The starting design is a helical minibinder of 75 residues that rests its second and third helices against a bacterial carboxymuconolactone decarboxylase-like domain-containing protein.

Target sequence: MTQSTPSQSTTTSPKPGGAPSGANTAQDRLARGRRALDSIDGEAGHNVIAALADIAPDFATYVIEFPFGDIYSRPGLDLRSREIATIAALTALGNASPQLKVHIHAGLNVGLSRTEITEVIMQMAVYAGFPAALNGLFAAKEVFAEADAKAGEAVSV

Starting binder sequence: GRRRFYYSQEEKERMFREEFEDDDDEEAFTRLLRRILKKVLKGLSPEERRENGFDIFIFMMDIAHMYEEARRRRR

Predicted complex (target, then binder):
């Protein structure tokens, strides 16, 4: 296990013992992670984190800090592009259909259109073959149906 | 590793059906998430939970979406 801080630029290491040093303290990672989680997963993400925090609070903190705070919040690629890359990767793996649905939901939440999501999935036929792309399209169809049903409930009185 | 944490769609659906309650109260959702999460975390060390943490989170996100869909269909 290494004690090195998260990836550093050309500056000296942050001070040990909790003194804040730049934007990568544990508190900064948590704050960034919570904002990204809210943007990507919305209410469902909040509910899952609450359940995790009840059972395994250190694990819940890790999930917020690392994937969301350290990776998805990096400025070099925006959230839309990150979800495009993730949807592409999961489609190409072929066996990740359950995780793919979660990320199709996340794609819609961060502003991808259904057309953009469909195009990303179809492109994977070139790299992962037609069956993988078809499975991805069926996953997207299910998510779009769920989104349509939820919108209908919100409109009906 | 390549496949440290994995449940097939069939295994996930079975786990969901076993823990899903017909009760229509606000706590039913939380109980479902807690029961499934306990099963998923069973036998995992703190290091294994950290290594598979995002995959476990994503698995639980799918469970949450399945619950929303199941409740929609029952209404």

The binder's third helix supplies most of the interface. Its Phe57 sits in a largely hydrophobic pocket formed by target Leu37, Asp41, Val48, Ile49, Val63 and Phe68, with binder Phe54, Ile58 and Met61 filling in nearby. The second helix lies along target Asn47 to Ile55, where binder Arg34 forms a salt bridge with target Asp54.

Every structure and binding verdict here comes from computation, with no experiment behind it. All changes are made in the binder, and each design is built on and compared with the running best.

## Design 1: positions 56 and 69

Q: Does p.Ile56Met + p.Glu69Val reduce the binder's affinity for the target?

A: Yes, predicted affinity decreases. On the third helix, Met56 touches target Phe59 just as isoleucine does, and Val69 replaces an acid close to target Glu146 with a neutral contact. Removing that repulsion sounds useful, but binder Phe54 also loses touch with target His103. The contacts don't clearly explain the drop, and the starting design stays.

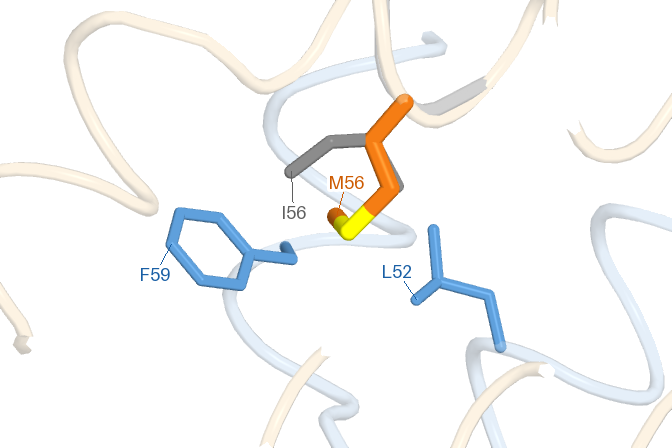
The p.Ile56Met change beside target Leu52 and Phe59, with the old side chain gray, the new one orange and target residues blue. The close-ups each come from a single predicted structure, whose polar contacts are dashed; the text follows the consensus of the predictions, so the two can differ.

## Design 2: positions 29, 49 and 54

Q: Does the p.Phe29Tyr + p.Arg49Val + p.Phe54Glu variant bind the target more tightly than the running best?

A: No, modelled binding is weaker. Binder positions 29 and 49 keep their respective target partners, Asn47 and Phe59. On the third helix, however, Phe54 lies against target Pro67, Phe68 and His103, whereas Glu54 only grazes target Gln99. Trading a ring for a charge on this mostly nonpolar patch is the likeliest cost.

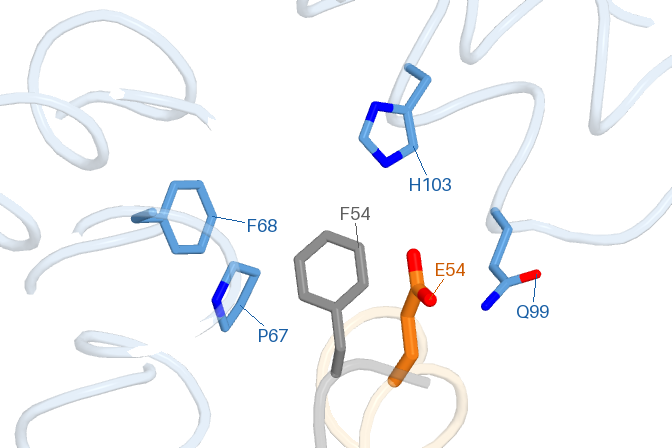
The p.Phe54Glu change with target Pro67, Phe68, Gln99 and His103.

## Design 3: positions 56, 60 and 62

Q: Would the p.Ile56Lys + p.Met60Gln + p.Asp62Glu variant outcompete the running best for the target?

A: No, it is predicted to lose badly, and it has no reliable placement on the target. In the running best, these third-helix residues touch target Phe59, Val48 and Val102, respectively. Making the first two polar plausibly spoils their hydrophobic packing, though no change is tested alone.

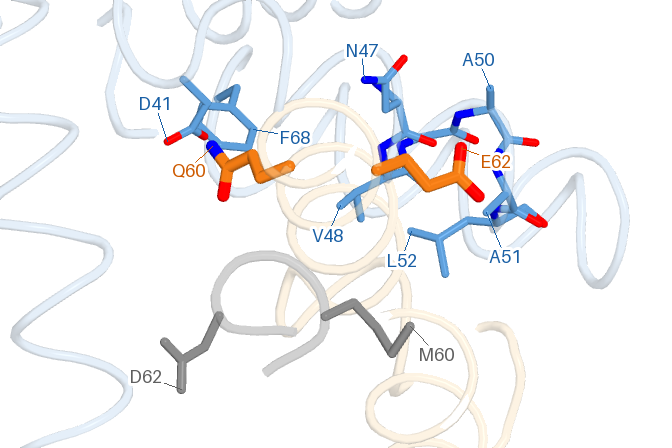
The p.Met60Gln + p.Asp62Glu changes laid onto the earlier pose, with target residues including Asp41, Val48 and Leu52.

## Design 4: positions 12 and 33

Q: Hypothetically, would p.Lys12Glu + p.Leu33Phe make this binder worse at binding the target or better?

A: Neither, as the prediction is about the same. Glu12, on the first helix, settles against target Pro98, which lysine only brushes. Phe33, on the second, keeps target Ala51 and adds Val48. Meanwhile binder Phe29, Arg49 and Phe57 lose target Asn47, Phe59 and Asp41, respectively, perhaps cancelling the gains. Neither change is kept.

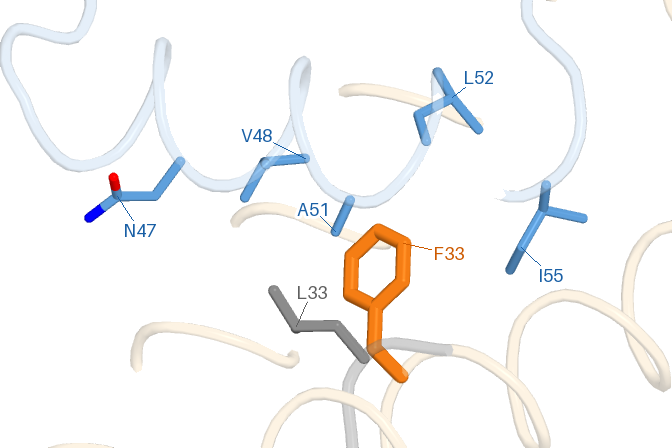
The p.Leu33Phe change among target Asn47, Val48, Ala51, Leu52 and Ile55.

## Design 5: positions 33, 49 and 57

Q: How does p.Leu33Glu + p.Arg49Pro + p.Phe57Val rate: helps, hurts, or neutral?

A: It hurts predicted binding severely, leaving no trustworthy model of the complex. Each change carries a risk. Glutamate puts a charge where leucine meets target Ala51, proline may disturb the third helix near target Phe59, and valine is probably too short to fill the pocket around binder Phe57.

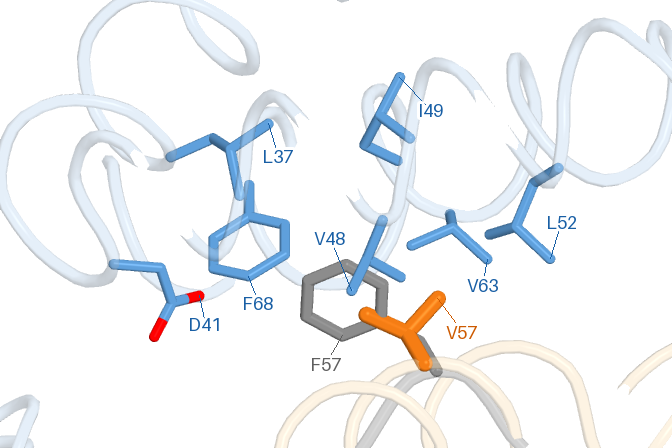
The p.Phe57Val change laid onto the earlier pose, near target Leu37, Val48, Ile49, Val63 and Phe68.

## Design 6: positions 49 and 65

Q: Does p.Arg49Met + p.His65Tyr reduce the binder's affinity for the target?

A: No, predicted affinity increases. On the third helix, Met49 keeps the contact with target Phe59 and offers that ring an uncharged, greasy partner. Binder His65 reaches only target His105, while the larger Tyr65 also covers Ala44 and Val102. Either change could account for the gain, and both pass into the new running best.

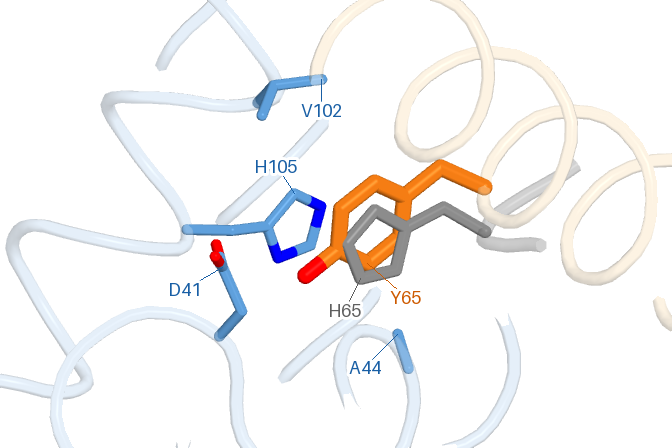
The p.His65Tyr change with target Asp41, Ala44, Val102 and His105.

## Design 7: positions 9, 34 and 57

Q: Does the p.Gln9Leu + p.Arg34Gln + p.Phe57Ala variant bind more tightly than the running best?

A: No, computed binding is far weaker, and the binder's position becomes uncertain. Alanine would leave the pocket around binder position 57 mostly empty, and glutamine cannot replace the salt bridge from binder Arg34 to target Asp54. Both are plausible causes. The effect of binder Leu9, where glutamine touches target Pro98, is unclear.

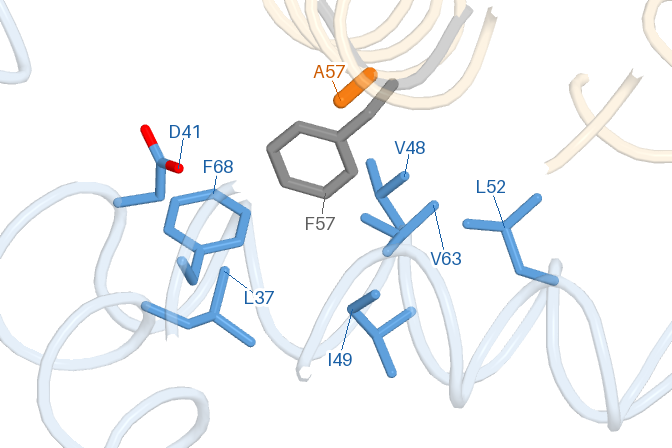
The p.Phe57Ala change laid onto the earlier pose, near target Leu37, Asp41, Val48 and Phe68.

## Design 8: positions 9, 57 and 72

Q: Would the p.Gln9Tyr + p.Phe57Trp + p.Arg72Tyr variant outcompete the running best?

A: No, it is expected to lose by a wide margin, with no dependable binding mode. Tryptophan may be too bulky for the pocket that holds binder Phe57. The new tyrosines also put rings where binder Gln9 and Arg72 meet target Pro98 and Ala149, so the blame may be shared.

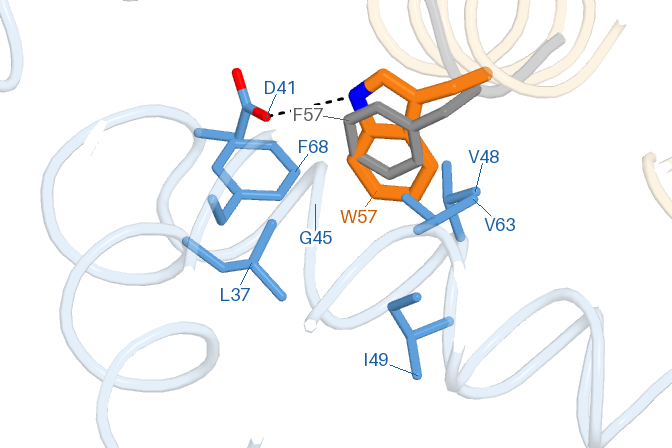
The p.Phe57Trp change with target residues including Asp41, Gly45, Val48 and Phe68.

## Design 9: positions 65 and 69

Q: Would p.Tyr65Lys + p.Glu69Asn make this binder worse at binding the target or better?

A: Much worse, by prediction, and no convincing complex emerges. Lysine replaces the ring spanning target Ala44, Val102 and His105 with a flexible, charged chain. Asparagine should ease the repulsion from target Glu146, so losing the ring seems the stronger explanation.

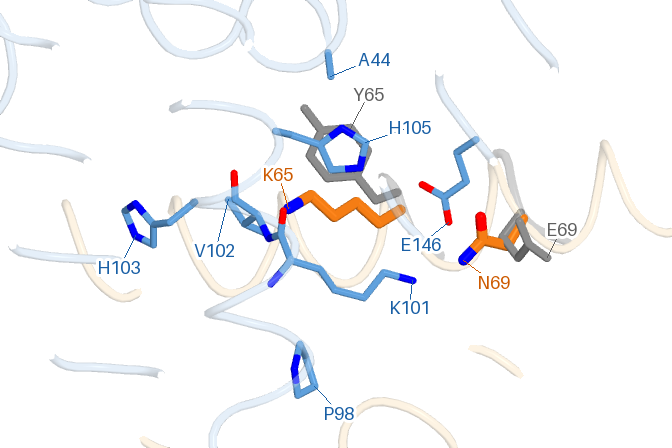
The p.Tyr65Lys + p.Glu69Asn changes laid onto the earlier pose, near target Ala44, Val102, His105 and Glu146.

## Design 10: positions 37, 57 and 62

Q: Does p.Leu37Ala + p.Phe57Tyr + p.Asp62Glu help, hurt, or make no difference?

A: It helps predicted binding. Binder Tyr57 keeps the pocket contacts, adds target Gly45 and forms a hydrogen bond with target Asp41. Binder Asp62 only skims the surface, while the longer Glu62 rests on target Pro98 and Gln99 and hydrogen-bonds to the Gln99 backbone.

On the second helix, Ala37 keeps target Leu52 but gives up Ala51 and Ile55, as binder Leu41 picks up target Leu52, Ile55 and Phe59. The hydrogen bonds and the repacking may both contribute, and all three changes carry forward.

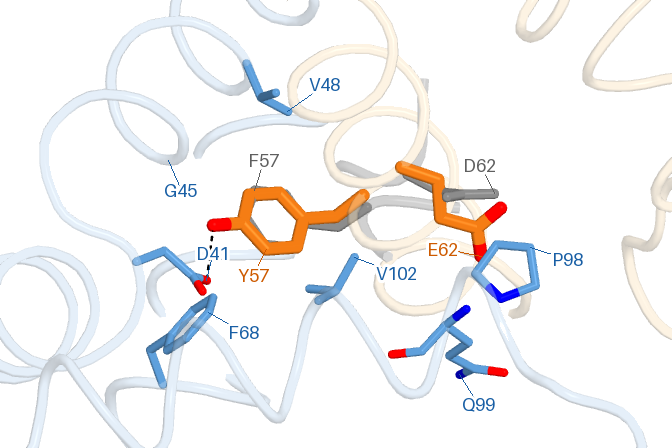
The p.Phe57Tyr + p.Asp62Glu changes with target residues including Asp41, Gly45, Pro98 and Gln99.

## Design 11: positions 34 and 62

Q: Does p.Arg34Tyr + p.Glu62Asp reduce the binder's affinity?

A: Yes, modelled affinity falls. Binder Tyr34 lies against target Asp54 and Ile55 but cannot make arginine's salt bridge. The shorter Asp62 still reaches target Pro98, yet loses Gln99 and its backbone hydrogen bond. A salt bridge from binder Arg72 to target Glu146 goes too, so lost polar links probably explain the result.

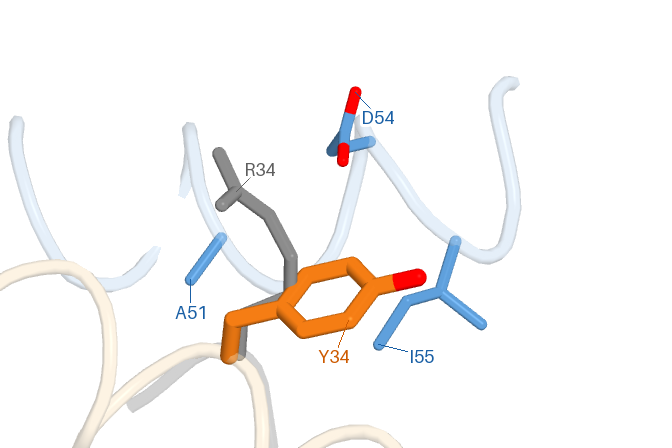
The p.Arg34Tyr change beside target Ala51, Asp54 and Ile55.

## Design 12: positions 29, 41 and 62

Q: Does the p.Phe29Tyr + p.Leu41Trp + p.Glu62Trp variant hold the target more tightly than the running best?

A: No, predicted binding is much weaker. Binder Tyr29 stays on target Asn47, Trp41 trades target Leu52 for Ala56, and Trp62 forfeits the hydrogen bond to target Gln99. Binder Tyr57 and Tyr65 also lose target Leu37 and Ala44, respectively, suggesting that the added bulk shifts the central interface.

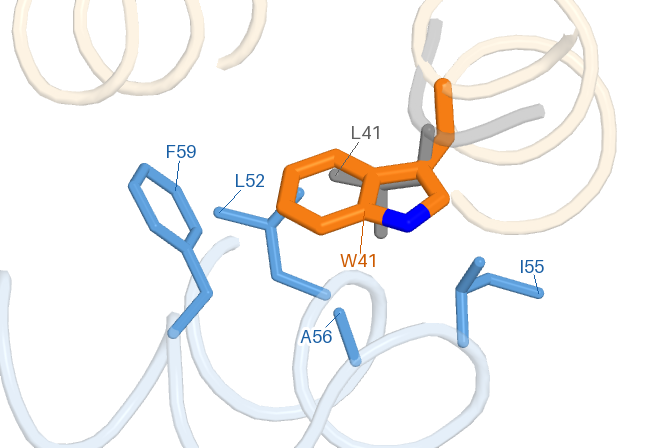
The p.Leu41Trp change with target Leu52, Ile55, Ala56 and Phe59.

## Design 13: positions 9, 61 and 72

Q: Would the p.Gln9Phe + p.Met61Trp + p.Arg72His variant outcompete the running best?

A: No, it is predicted to fall far behind and cannot be placed with confidence. Binder Met61 fits against target Asp41, Ala44, Gly45, Val48 and Val102, a space probably too tight for a rigid indole. Histidine is also unlikely to keep arginine's salt bridges to target Glu146 and Glu153. What phenylalanine does near target Pro98 is unknown.

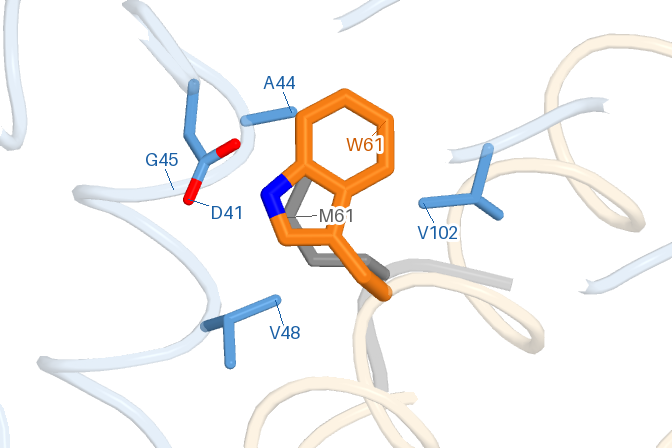
The p.Met61Trp change among target Asp41, Ala44, Gly45, Val48 and Val102.

## Design 14: positions 29 and 38

Q: Hypothetically, would p.Phe29Leu + p.Lys38Ala make binding worse or better?

A: Better, according to the prediction. Both changes shrink side chains on the second helix. Leu29 still touches target Asn47, while Ala38 nearly loses lysine's contact with target Ile55. Farther away, binder Glu69 no longer holds its charge close to target Glu146, but the contacts offer little clear explanation. Both changes join the running best.

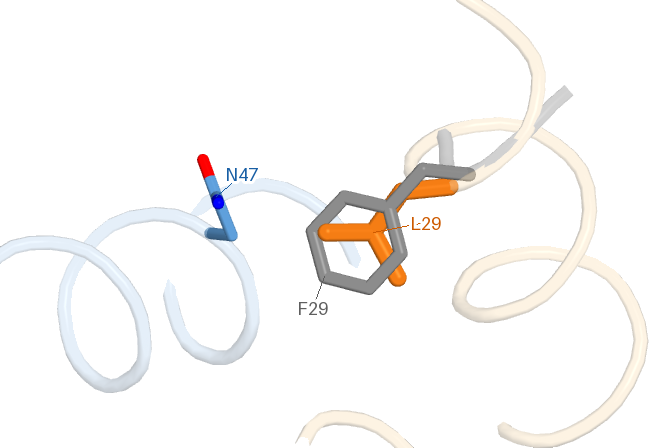
The p.Phe29Leu change beside target Asn47.

## Design 15: positions 30, 58 and 75

Q: How does p.Thr30Val + p.Ile58Asp + p.Arg75Gln rate: helps, hurts, or neutral?

A: It hurts computed binding greatly. Binder Val30 gains target Asn47 and Ala51, Asp58 keeps target Gln99 and hydrogen-bonds to His103, and the terminal Gln75 makes no lasting contact. However, binder Leu41 loses target Ile55 and Phe59, and binder Phe54 loses target Pro67. Partly burying an acid in place of isoleucine may cost more than the hydrogen bond repays.

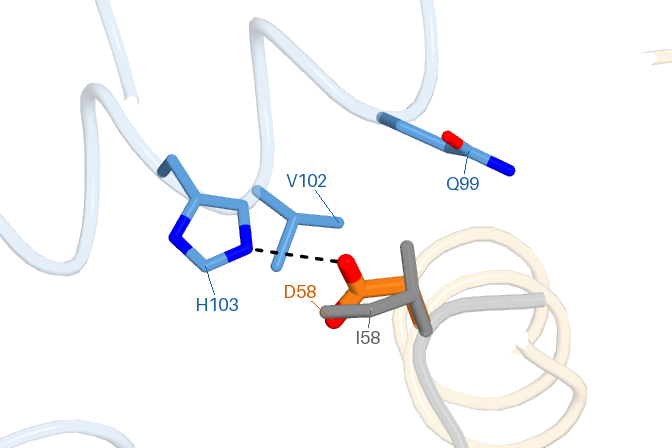
The p.Ile58Asp change with target Gln99, Val102 and His103.

## Design 16: positions 60 and 62

Q: Does p.Met60Leu + p.Glu62Tyr reduce the binder's affinity for the target?

A: Yes, predicted affinity drops sharply. Binder Leu60 keeps target Val48 and adds Leu52, while binder Tyr62 retains target Pro98 and Val102 but loses Gln99. A ring may suit position 62 poorly, or branched leucine may fit less well than methionine. These modest contact shifts don't account for so large a fall.

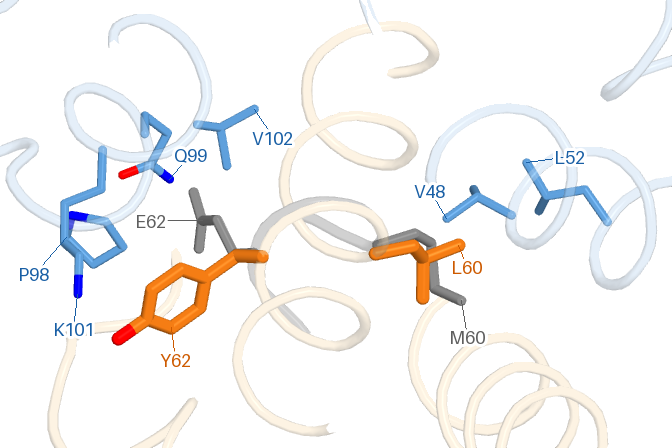
The p.Met60Leu + p.Glu62Tyr changes with target residues including Val48, Leu52, Pro98 and Gln99.

## Design 17: positions 58 and 75

Q: Does the p.Ile58Asp + p.Arg75Gln variant bind more tightly than the running best?

A: No, modelled binding is far weaker, so the loss in design 15 does not require p.Thr30Val. Binder Asp58 again hydrogen-bonds to target His103, while binder Leu41 and Phe54 again lose target Phe59 and Pro67. Since Gln75 only brushes target Glu153, the acid at 58 is the main suspect, though losing the terminal arginine's charge could matter too.

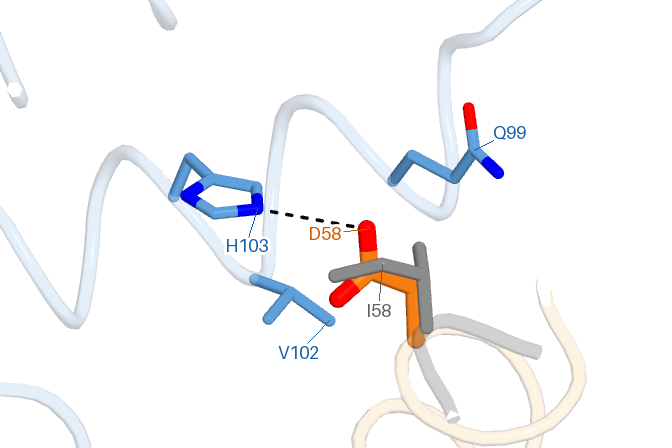
The p.Ile58Asp change beside target Gln99, Val102 and His103.

## Design 18: positions 29 and 57

Q: Would the p.Leu29Ser + p.Tyr57Trp variant outcompete the running best?

A: No, it would be expected to lose. Binder Ser29 lets go of target Asn47. Trp57 stays in the pocket, hydrogen-bonds to target Asp41 and even adds Gly45 and Leu52, but binder Leu41 and Phe54 slip off target Phe59 and Pro67. The larger ring may fit only at the expense of surrounding packing.

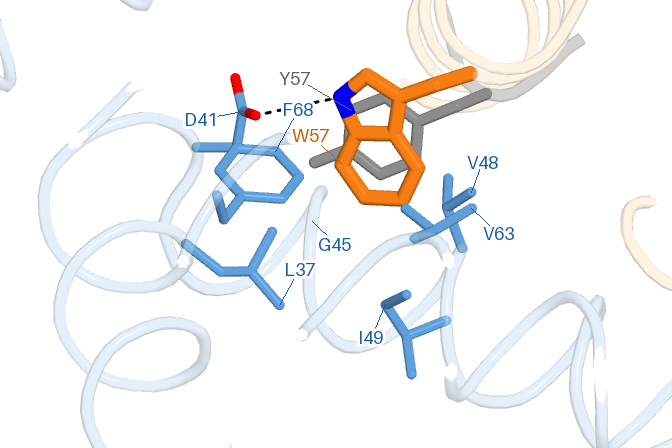
The p.Tyr57Trp change with target residues including Asp41, Gly45, Val48 and Phe68.

## Design 19: positions 29, 38 and 65

Q: Would p.Leu29Glu + p.Ala38Arg + p.Tyr65Phe make this binder worse at binding the target or better?

A: Worse, in the prediction. Binder Glu29 hardly reaches target Asn47, while Arg38 restores contact with target Ile55. Phe65 keeps target Val102 and His105 but loses Ala44, hinting that tyrosine's hydroxyl adds useful reach. The three effects cannot be separated, and the running best stands.

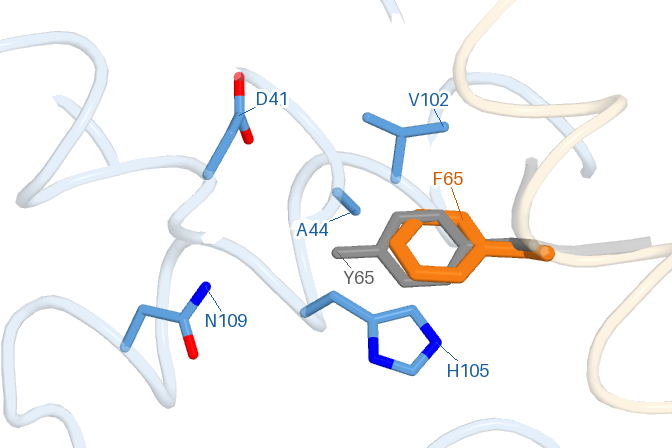
The p.Tyr65Phe change with target Asp41, Ala44, Val102, His105 and Asn109.

## The resulting binder

The overall best is design 14, which has a confidently modelled interface and is predicted to bind far better than the start. It carries p.Phe29Leu + p.Leu37Ala + p.Lys38Ala + p.Arg49Met + p.Phe57Tyr + p.Asp62Glu + p.His65Tyr.

Final binder sequence: GRRRFYYSQEEKERMFREEFEDDDDEEALTRLLRRIAAKVLKGLSPEEMRENGFDIYIFMMEIAYMYEEARRRRR

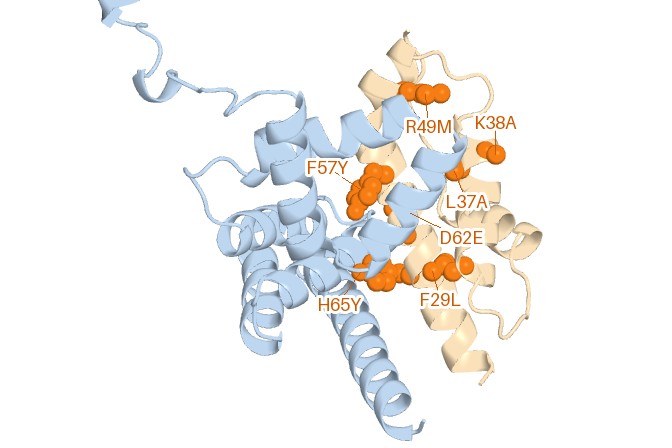
The whole final complex, with the target pale blue, the binder pale orange and side chains that differ from the start as orange spheres.

## What this target wants

The predictions favor a hydrophobic third helix with a few well-placed polar groups, although each preference is inferred from changes made in combination. At its center, binder Tyr57 fills the pocket and hydrogen-bonds to target Asp41, supported by aromatic Phe54, nonpolar Ile58 and flexible methionines at 49, 60 and 61. Tyrosine at binder position 65 spans target Ala44, Val102 and His105, and glutamate at 62 has the length to reach target Gln99.

Around that core, the favored binder has leucines at 29 and 41, alanines at 37 and 38, and arginines facing acids: Arg34 toward target Asp54, and Arg72 toward target Glu146 and Glu153.

The predictions disfavor designs with charges at binder positions 54, 56, 58 or 65, small side chains or tryptophan at 57, or bulky rings at 41, 61 or 62. They tend to favor preserving the existing hydrophobic packing over gaining a new contact that disturbs it.